Designing a minibinder against a DUF2730 domain-containing protein

The site on this DUF2730 domain-containing protein from Pseudomonadota poses a mixed chemical problem. Its helices present nonpolar side chains interspersed with acidic and basic ones, so a binder has to cover greasy surface while accommodating nearby charges. All structures and outcomes here are model predictions, untested by experiment.

Target sequence: MTPAEISQYLGLALAIIALLGHAKGYFSSGEKTLTTQVNQFKTDMTPRVEKAETKLIEYDRRIQALEGDFKHLPSKDDIHGLMLSVEVIRGELGKMSETHDGVKRAVSRIEGYLLDERPKP

Starting binder, an 80-residue minibinder: SEEEAELDRAFLDARNAGLRELRRTIARMYAEDAANGGAPPGEREERVIDLLLDYVEKNLALIRRRNAGRRAIRRRERRS

Co-folded model of the target and the binder:
């Protein structure tokens, strides 16, 4: 392991510790601090996830409307050029959808990890 | 026809101006993101998608306008 790799891992560990300390300071109120932190995180992230889902649906509808309009154009060259532009947009939409799914998975994983670490009877 | 050629030239000029403005807007967006420490995950993609869709919709409108102009010119030329 190189000195650079050791420094990178140490920096990551310190960032994680600082983040956890910051979150603890925000919700330091007894034994239910983790549950409160998870609920606050869910409350903060839910509207962002819902906004992204709404935007994905809106973009899909705009693309469908454009494709419908393209079919009424008399020139194959006009249709072809516009359809290439739509293919670029579909690529960007796929990136947005993948980012959104990744965030949803991360939220679910964090929630499960924090709640599963509570003591069991 | 000479009138149709002028119409087609006006269409190409408008389309190319739109493309130049799209490139400038995207470049400005990335410069602003860099100055502000980056964009949150997913927001850059959203802004790019909005800009691309707006450009395609505008381009479609330009094509429709040119095609309507061509029809009007050809109708007048048939009557003369």
């Amino acid at each position: 392991m190189t000195p650079a790799e050791i420094s990178q891992y140490l920096g990551l560990a310190l960032a994680i510790i600082a983040l956890l300390g910051h979150a603890k300071g925000y919700f330091s109120s007894g034994e239910k601090t983790l549950t409160t932190q998870v609920n606050q995180f869910k409350t903060d992230m839910t509207p962002r996830v819902e906004k992204a889902e709404t935007k994905l649906i809106e973009y899909d509808r705009r693309i469908q409307a454009l494709e419908g309009d393209f079919k009424h154009l008399p020139s194959k060259d006009d249709i072809h050029g516009l359809m290439l532009s739509v293919e670029v947009i579909r690529g960007e939409l796929g990136k947005m959808s993948e980012t959104h799914d990744g965030v949803k998975r991360a939220v679910s994983r964090i929630e499960g990890y924090l709640l599963d670490e509570r003591p069991k009877p | 026809s000479e009138e149709e050629a002028e119409l087609d030239r006006a269409f190409l000029d408008a389309r190319n101006a739109g493309l130049r403005e799209l490139r400038r807007t995207i470049a400005r967006m990335y410069a602003e993101d860099a100055a502000n420490g980056g964009a949150p995950p997913g927001e850059r993609e959203e802004r790019v998608i909005d800009l691309l869709l707006d450009y395609v919709e505008k381009n479609l409108a330009l094509i429709r306008r040119r095609n309507a102009g061509r029809r009007a010119i050809r109708r007048r030329e048939r009557r003369s």

The starting design, which is the first lead, lays its second helix along the site.

Trial 1. Gly42Phe makes predicted binding stronger. In the binder loop before helix 2, glycine only grazes target Thr99, whereas phenylalanine lies against target Arg48, Val49, Ala52, Thr99, His100 and Val103. The ring probably helps by burying nonpolar surface that glycine leaves open. This variant becomes the current lead.

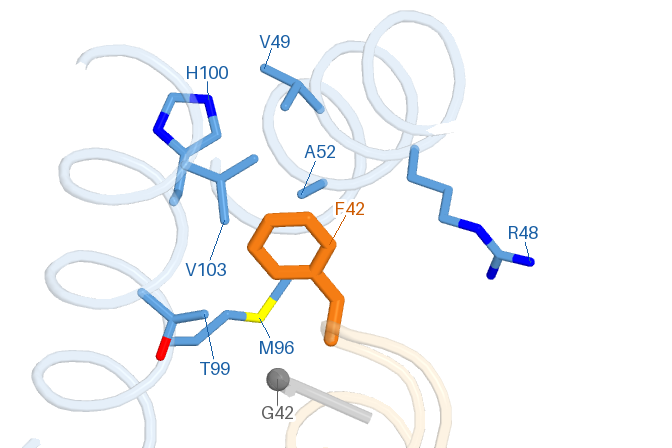
Gly42Phe near target Arg48, Val49, Ala52 and Val103, with the old side chain gray, the new one orange and target residues blue. Each close-up shows one of several predicted models, with close polar atoms joined by dashes; the text goes by what most predictions agree on, which may be fewer bonds.

Trial 2. Glu46Asp, Leu52Val and Ile63Met together have a strongly negative predicted effect. No reliable pose emerges. In the current lead, these helix 2 positions reach target Lys51, Lys55, Tyr59 and Met96 (from Glu46), Ile89 (from Leu52), and Asp78 and Leu82 (from Ile63). This trial cannot show which change matters most, and none is kept.

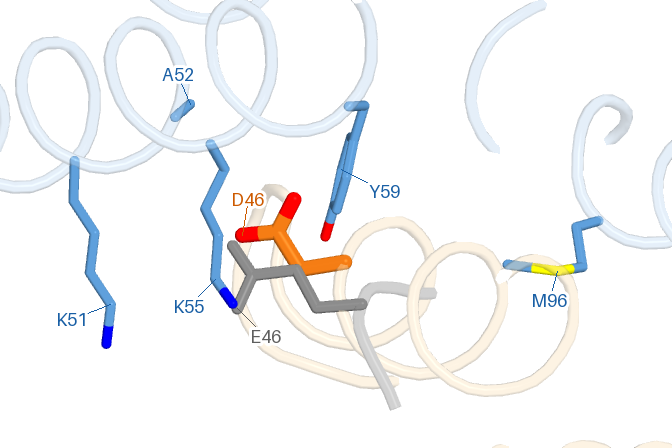
Glu46Asp with target Lys51, Lys55, Tyr59 and Met96.

Trial 3. With Glu6Ala, Leu22His and Asp50Gly, predicted binding is essentially unchanged. The first two lie in helix 1, without lasting target contact. Glycine at 50 gives up a hydrogen bond to target Tyr59 and a salt bridge to target Arg62, suggesting that these polar contacts contribute little overall. The current lead stays.

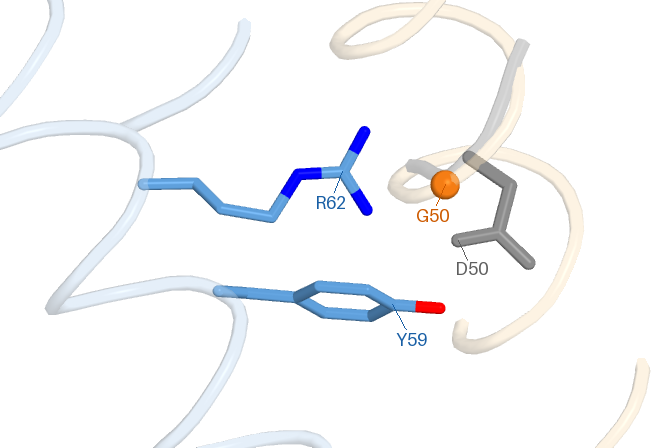
Asp50Gly beside target Tyr59 and Arg62.

Trial 4. Asn36Leu, Phe42His and Glu57Asp leave predicted binding much weaker. Binder position 36 stays clear of the target. The more polar histidine retains only target Ala52 from the phenylalanine's patch, while Asp57 keeps the salt bridge to target Arg62 but no longer reaches target Leu66. Lost loop packing is a plausible cause, though not an isolated one. The set is dropped.

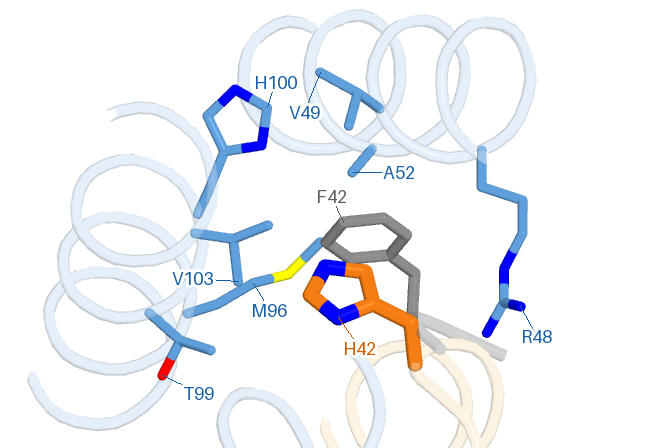
Phe42His among target Arg48, Val49, Ala52 and Val103.

Trial 5. The predicted effect of Ala39Glu, Leu53Phe and Glu57Ile is neutral. Phe53 keeps leucine's contacts with target Tyr59, Arg62 and Ile89 and adds target Ile63 and Leu66, while the loop's Glu39 forms a backbone hydrogen bond with target His22. However, binder positions 54 and 57 both lose their salt bridges to target Arg62. Gains and losses may cancel, and the current lead is retained.

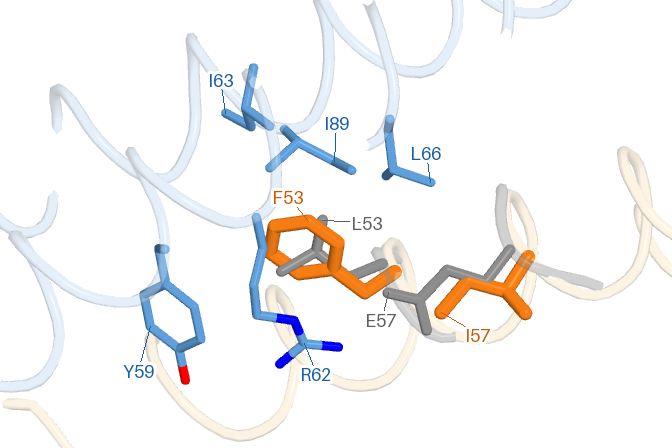
Leu53Phe and Glu57Ile with target Tyr59, Arg62, Ile63, Leu66 and Ile89.

Trial 6. Glu46Arg, Leu53Gln and Arg64His weaken predicted binding sharply. The model cannot place this binder with confidence. Arginine at 46 would bring positive charge toward target Lys51 and Lys55, glutamine would put an amide where leucine packs, and histidine would probably lose the salt bridge to target Asp69. Any of these could contribute, and all are discarded.

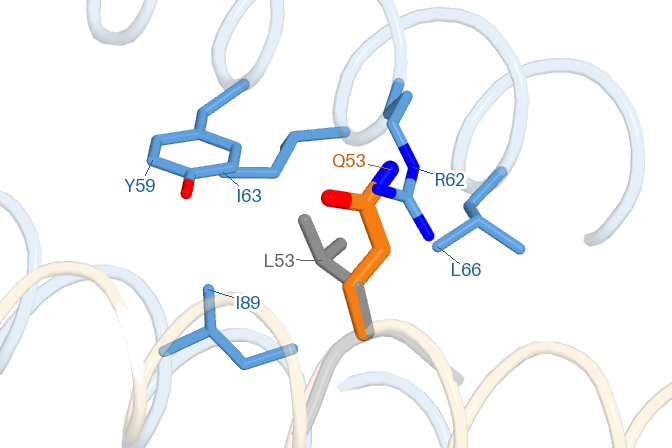
Leu53Gln, with the variant laid onto the earlier design's pose, near target Tyr59, Arg62 and Ile89.

Trial 7. For Pro41His, Val56Leu and Asn59Phe, the predicted effect is strongly negative. His41 loses proline's contact with target Met45, Leu56 loses target Phe70, and Phe59 meets only target Leu82, as asparagine does. The pose shifts, and binder Phe42 slips off target Val49 and Val103. Added bulk or an altered loop may be unseating the helix. The current lead stands.

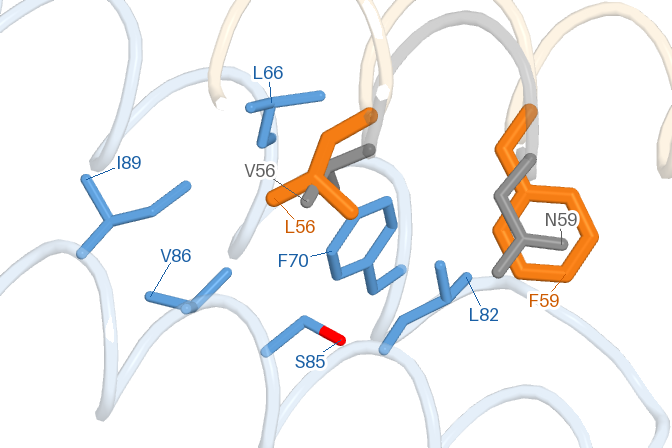
Val56Leu and Asn59Phe with target Leu66, Phe70, Leu82 and Ile89.

Trial 8. Leu53Gln alone makes predicted binding much weaker. Again there is no dependable pose, so this mutation could by itself account for trial 6. Leucine sits against target Tyr59, Arg62 and Ile89, where burying an amide is probably costly. Since phenylalanine is tolerated in trial 5, nonpolar character seems to matter more than exact size. Leu53 stays.

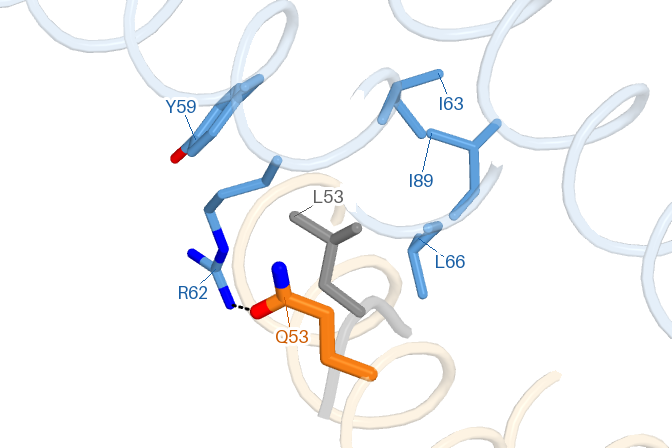
Leu53Gln facing target Tyr59, Arg62 and Ile89.

Trial 9. Glu46Val, Glu57Asp and Asn67Ser leave predicted binding about level. Val46 loses the salt bridge to target Lys51 but preserves packing on target Lys55 and Met96 and the backbone hydrogen bond to target Tyr59, so the charge appears dispensable. Asp57 still pairs with target Arg62, and position 67, late in helix 2, remains marginal. Tolerance of Glu57Asp here points further toward Phe42His in trial 4. Nothing is carried forward.

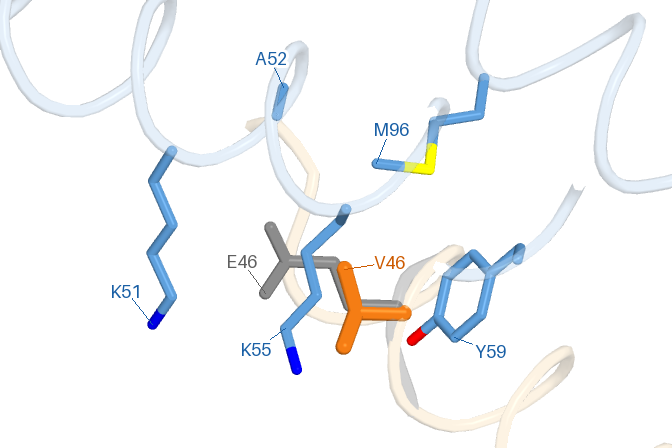
Glu46Val with target Lys51, Lys55, Tyr59 and Met96.

Trial 10. Leu19Ser, Ala39Val and Asp50Gly have a positive predicted effect. Neither Ser19 in helix 1 nor Val39 in the loop holds a target contact, and Gly50 again surrenders the bonds to target Tyr59 and Arg62. Binder Phe42 trades target Thr99 and His100 for Met45. The contacts do not clearly explain the gain, and Asp50Gly brings none in trial 3's combination. All three mutations enter the current lead.

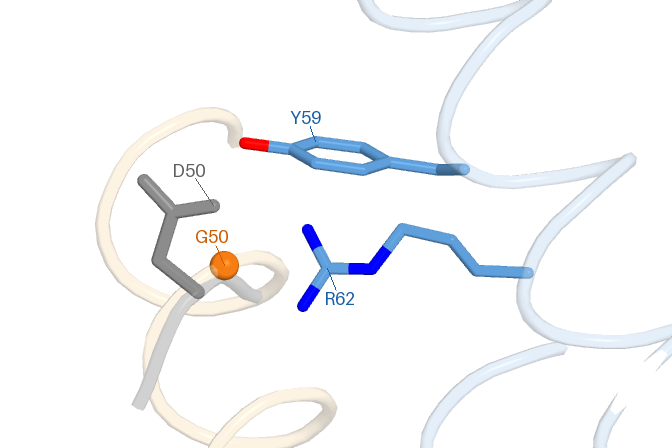
Asp50Gly next to target Tyr59 and Arg62.

Trial 11. Phe42Leu, Leu60Trp and Ile63Leu give far weaker predicted binding. Leu42 merely brushes the target, suggesting that the loop position needs size as well as nonpolar character. Trp60 retains packing on target Asp69, Phe70 and Leu73 and adds a hydrogen bond to Asp69, but binder Arg64 loses its salt bridge to that residue. Leu63 also loses target Leu82. The causes cannot be separated, and the set is dropped.

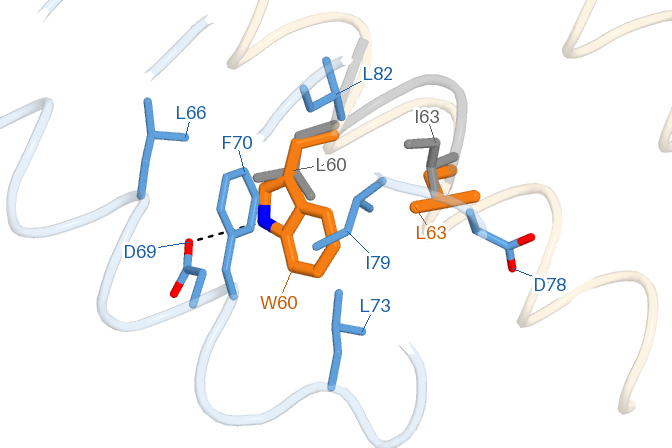
Leu60Trp and Ile63Leu with target Asp69, Phe70, Leu73, Asp78 and Leu82.

Trial 12. After Glu43Gln, Leu52Ala and Asn59His, predicted binding is weaker. The loop's neutral Gln43 loses the salt bridge to target Arg48. Ala52 still touches target Ile89, presumably covering less of it, and binder Val56 loses that residue. His59 packs more closely on target Leu82, apparently without compensating. The current lead is unchanged.

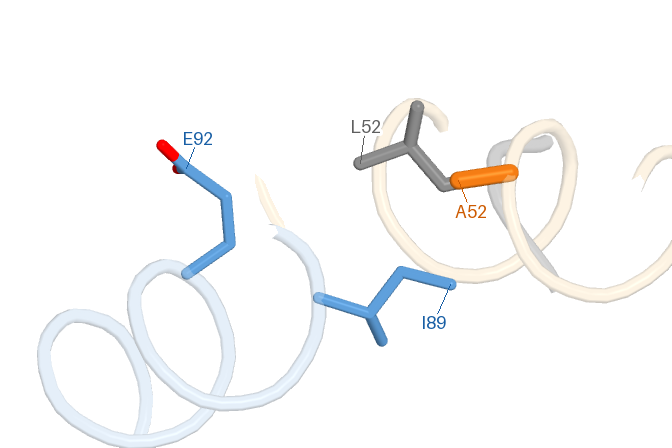
Leu52Ala near target Ile89 and Glu92.

Trial 13. The combination of Leu52Met, Leu60Gln and Arg66Gln has a large negative predicted effect. Met52 spreads from target Ile89 onto Val88 and Glu92. However, polar Gln60 leaves target Asp69 and Leu73, meeting Phe70 and Leu82 instead, and Gln66 loses the salt bridge to target Asp78. A loosened grip at this end of helix 2 is one plausible explanation. None is adopted.

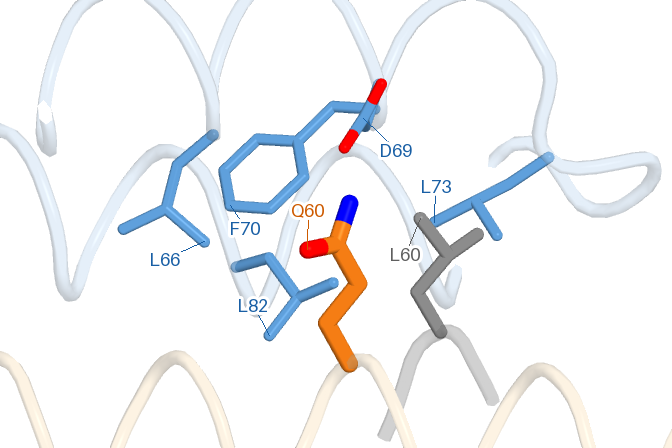
Leu60Gln among target Asp69, Phe70, Leu73 and Leu82.

Trial 14. Val56Asn weakens predicted binding. Valine, midway along helix 2, spans target Leu66 and Ile89, while asparagine retains only Leu66. An amide is probably a poor partner for these aliphatic side chains, and it also favors helices only weakly. Val56 is kept.

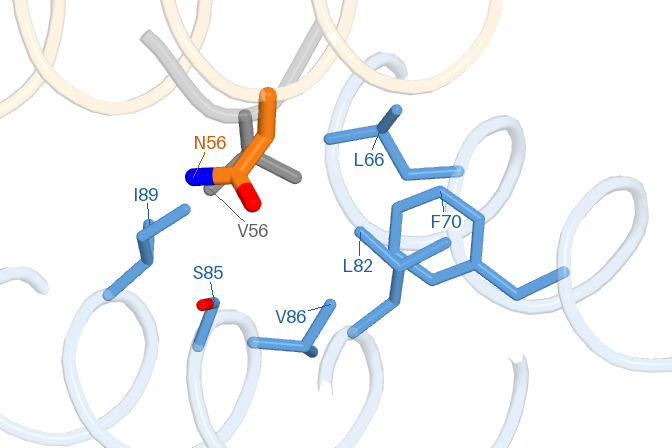
Val56Asn with target Leu66, Phe70 and Ile89.

Trial 15. With Glu43Ser, Glu45Val and Leu52Phe, the predicted effect is strongly negative. Ser43 loses the salt bridge to target Arg48. Val45 removes a like-charge approach to target Glu92 but scarcely reaches target Met96, and Phe52 adds target Val88. Meanwhile binder Phe42 moves off target Met45, Arg48 and Val49, so disrupted loop packing may outweigh any local gains. The current lead remains.

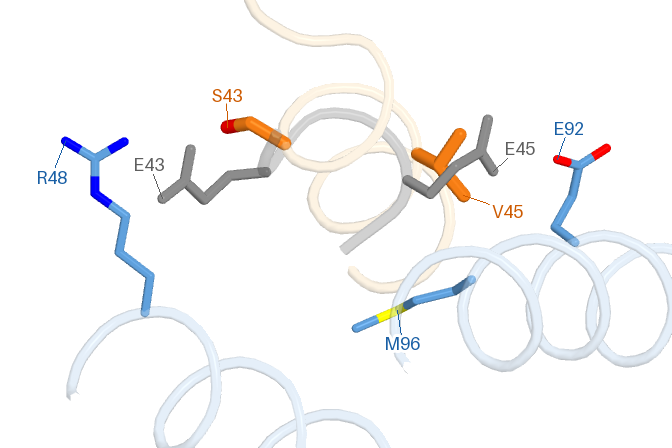
Glu45Val and Glu43Ser with target Arg48, Glu92 and Met96.

Trial 16. Leu52Val on its own makes predicted binding far weaker. Valine still contacts target Ile89, but binder Glu45 loses target Met96 and binder Glu46 loses its salt bridge to target Lys51. These changes hardly explain so large a drop; branching close to the backbone may disturb how the helix sits. The same mutation may contribute to trial 2's result. Leu52 is retained.

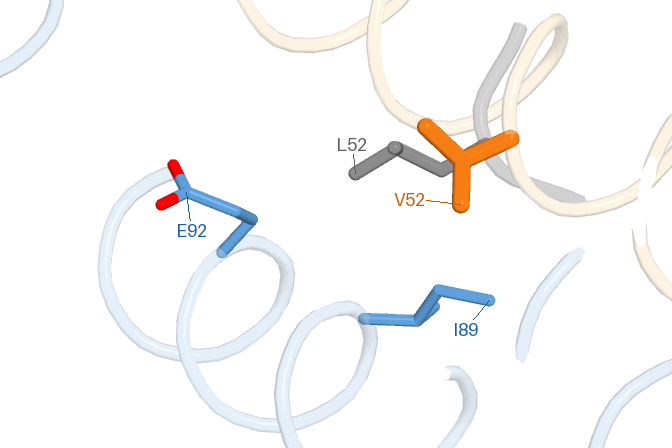
Leu52Val beside target Ile89 and Glu92.

The best design overall comes from trial 10 and carries Leu19Ser, Ala39Val, Gly42Phe and Asp50Gly. Its predicted binding is much stronger than that of the starting design, and its interface is modelled with confidence.

Final binder: SEEEAELDRAFLDARNAGSRELRRTIARMYAEDAANGGVPPFEREERVIGLLLDYVEKNLALIRRRNAGRRAIRRRERRS

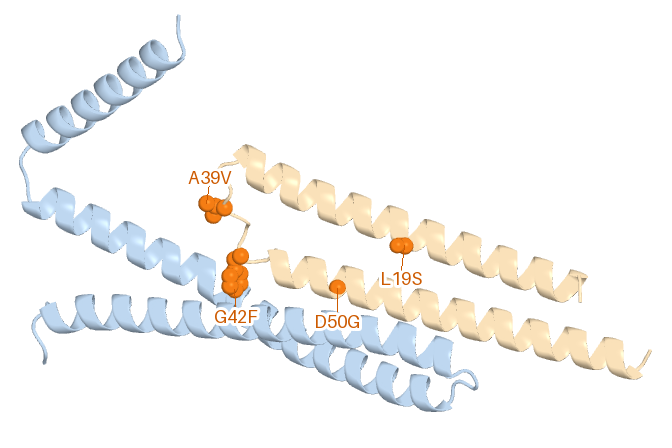
The final complex, with the target pale blue, the binder pale orange and side chains that differ from the start as orange spheres.

Against this target, the predictions favor a nonpolar stripe on helix 2, extended by phenylalanine at binder loop position 42 over target Met45, Arg48, Val49, Ala52 and Val103. Single mutations support that phenylalanine, leucine at 52 against target Ile89, a sizeable nonpolar residue at 53 against target Tyr59, Arg62 and Ile89, and valine at 56 between target Leu66 and Ile89. Binder Ile49, Leu60 and Ile63 complete the stripe, although Ile49 is never varied and the other two change only in combinations.

Around the stripe, the favored design pairs binder Glu43 with target Arg48, Arg64 with target Asp69, and Arg66 with target Asp78, though their individual worth is unresolved. The salt bridges from binder positions 46, 50, 54 and 57 appear more negotiable. The predictions most clearly argue against amides at 53 or 56 and valine at 52, and, less directly, against histidine or leucine at 42.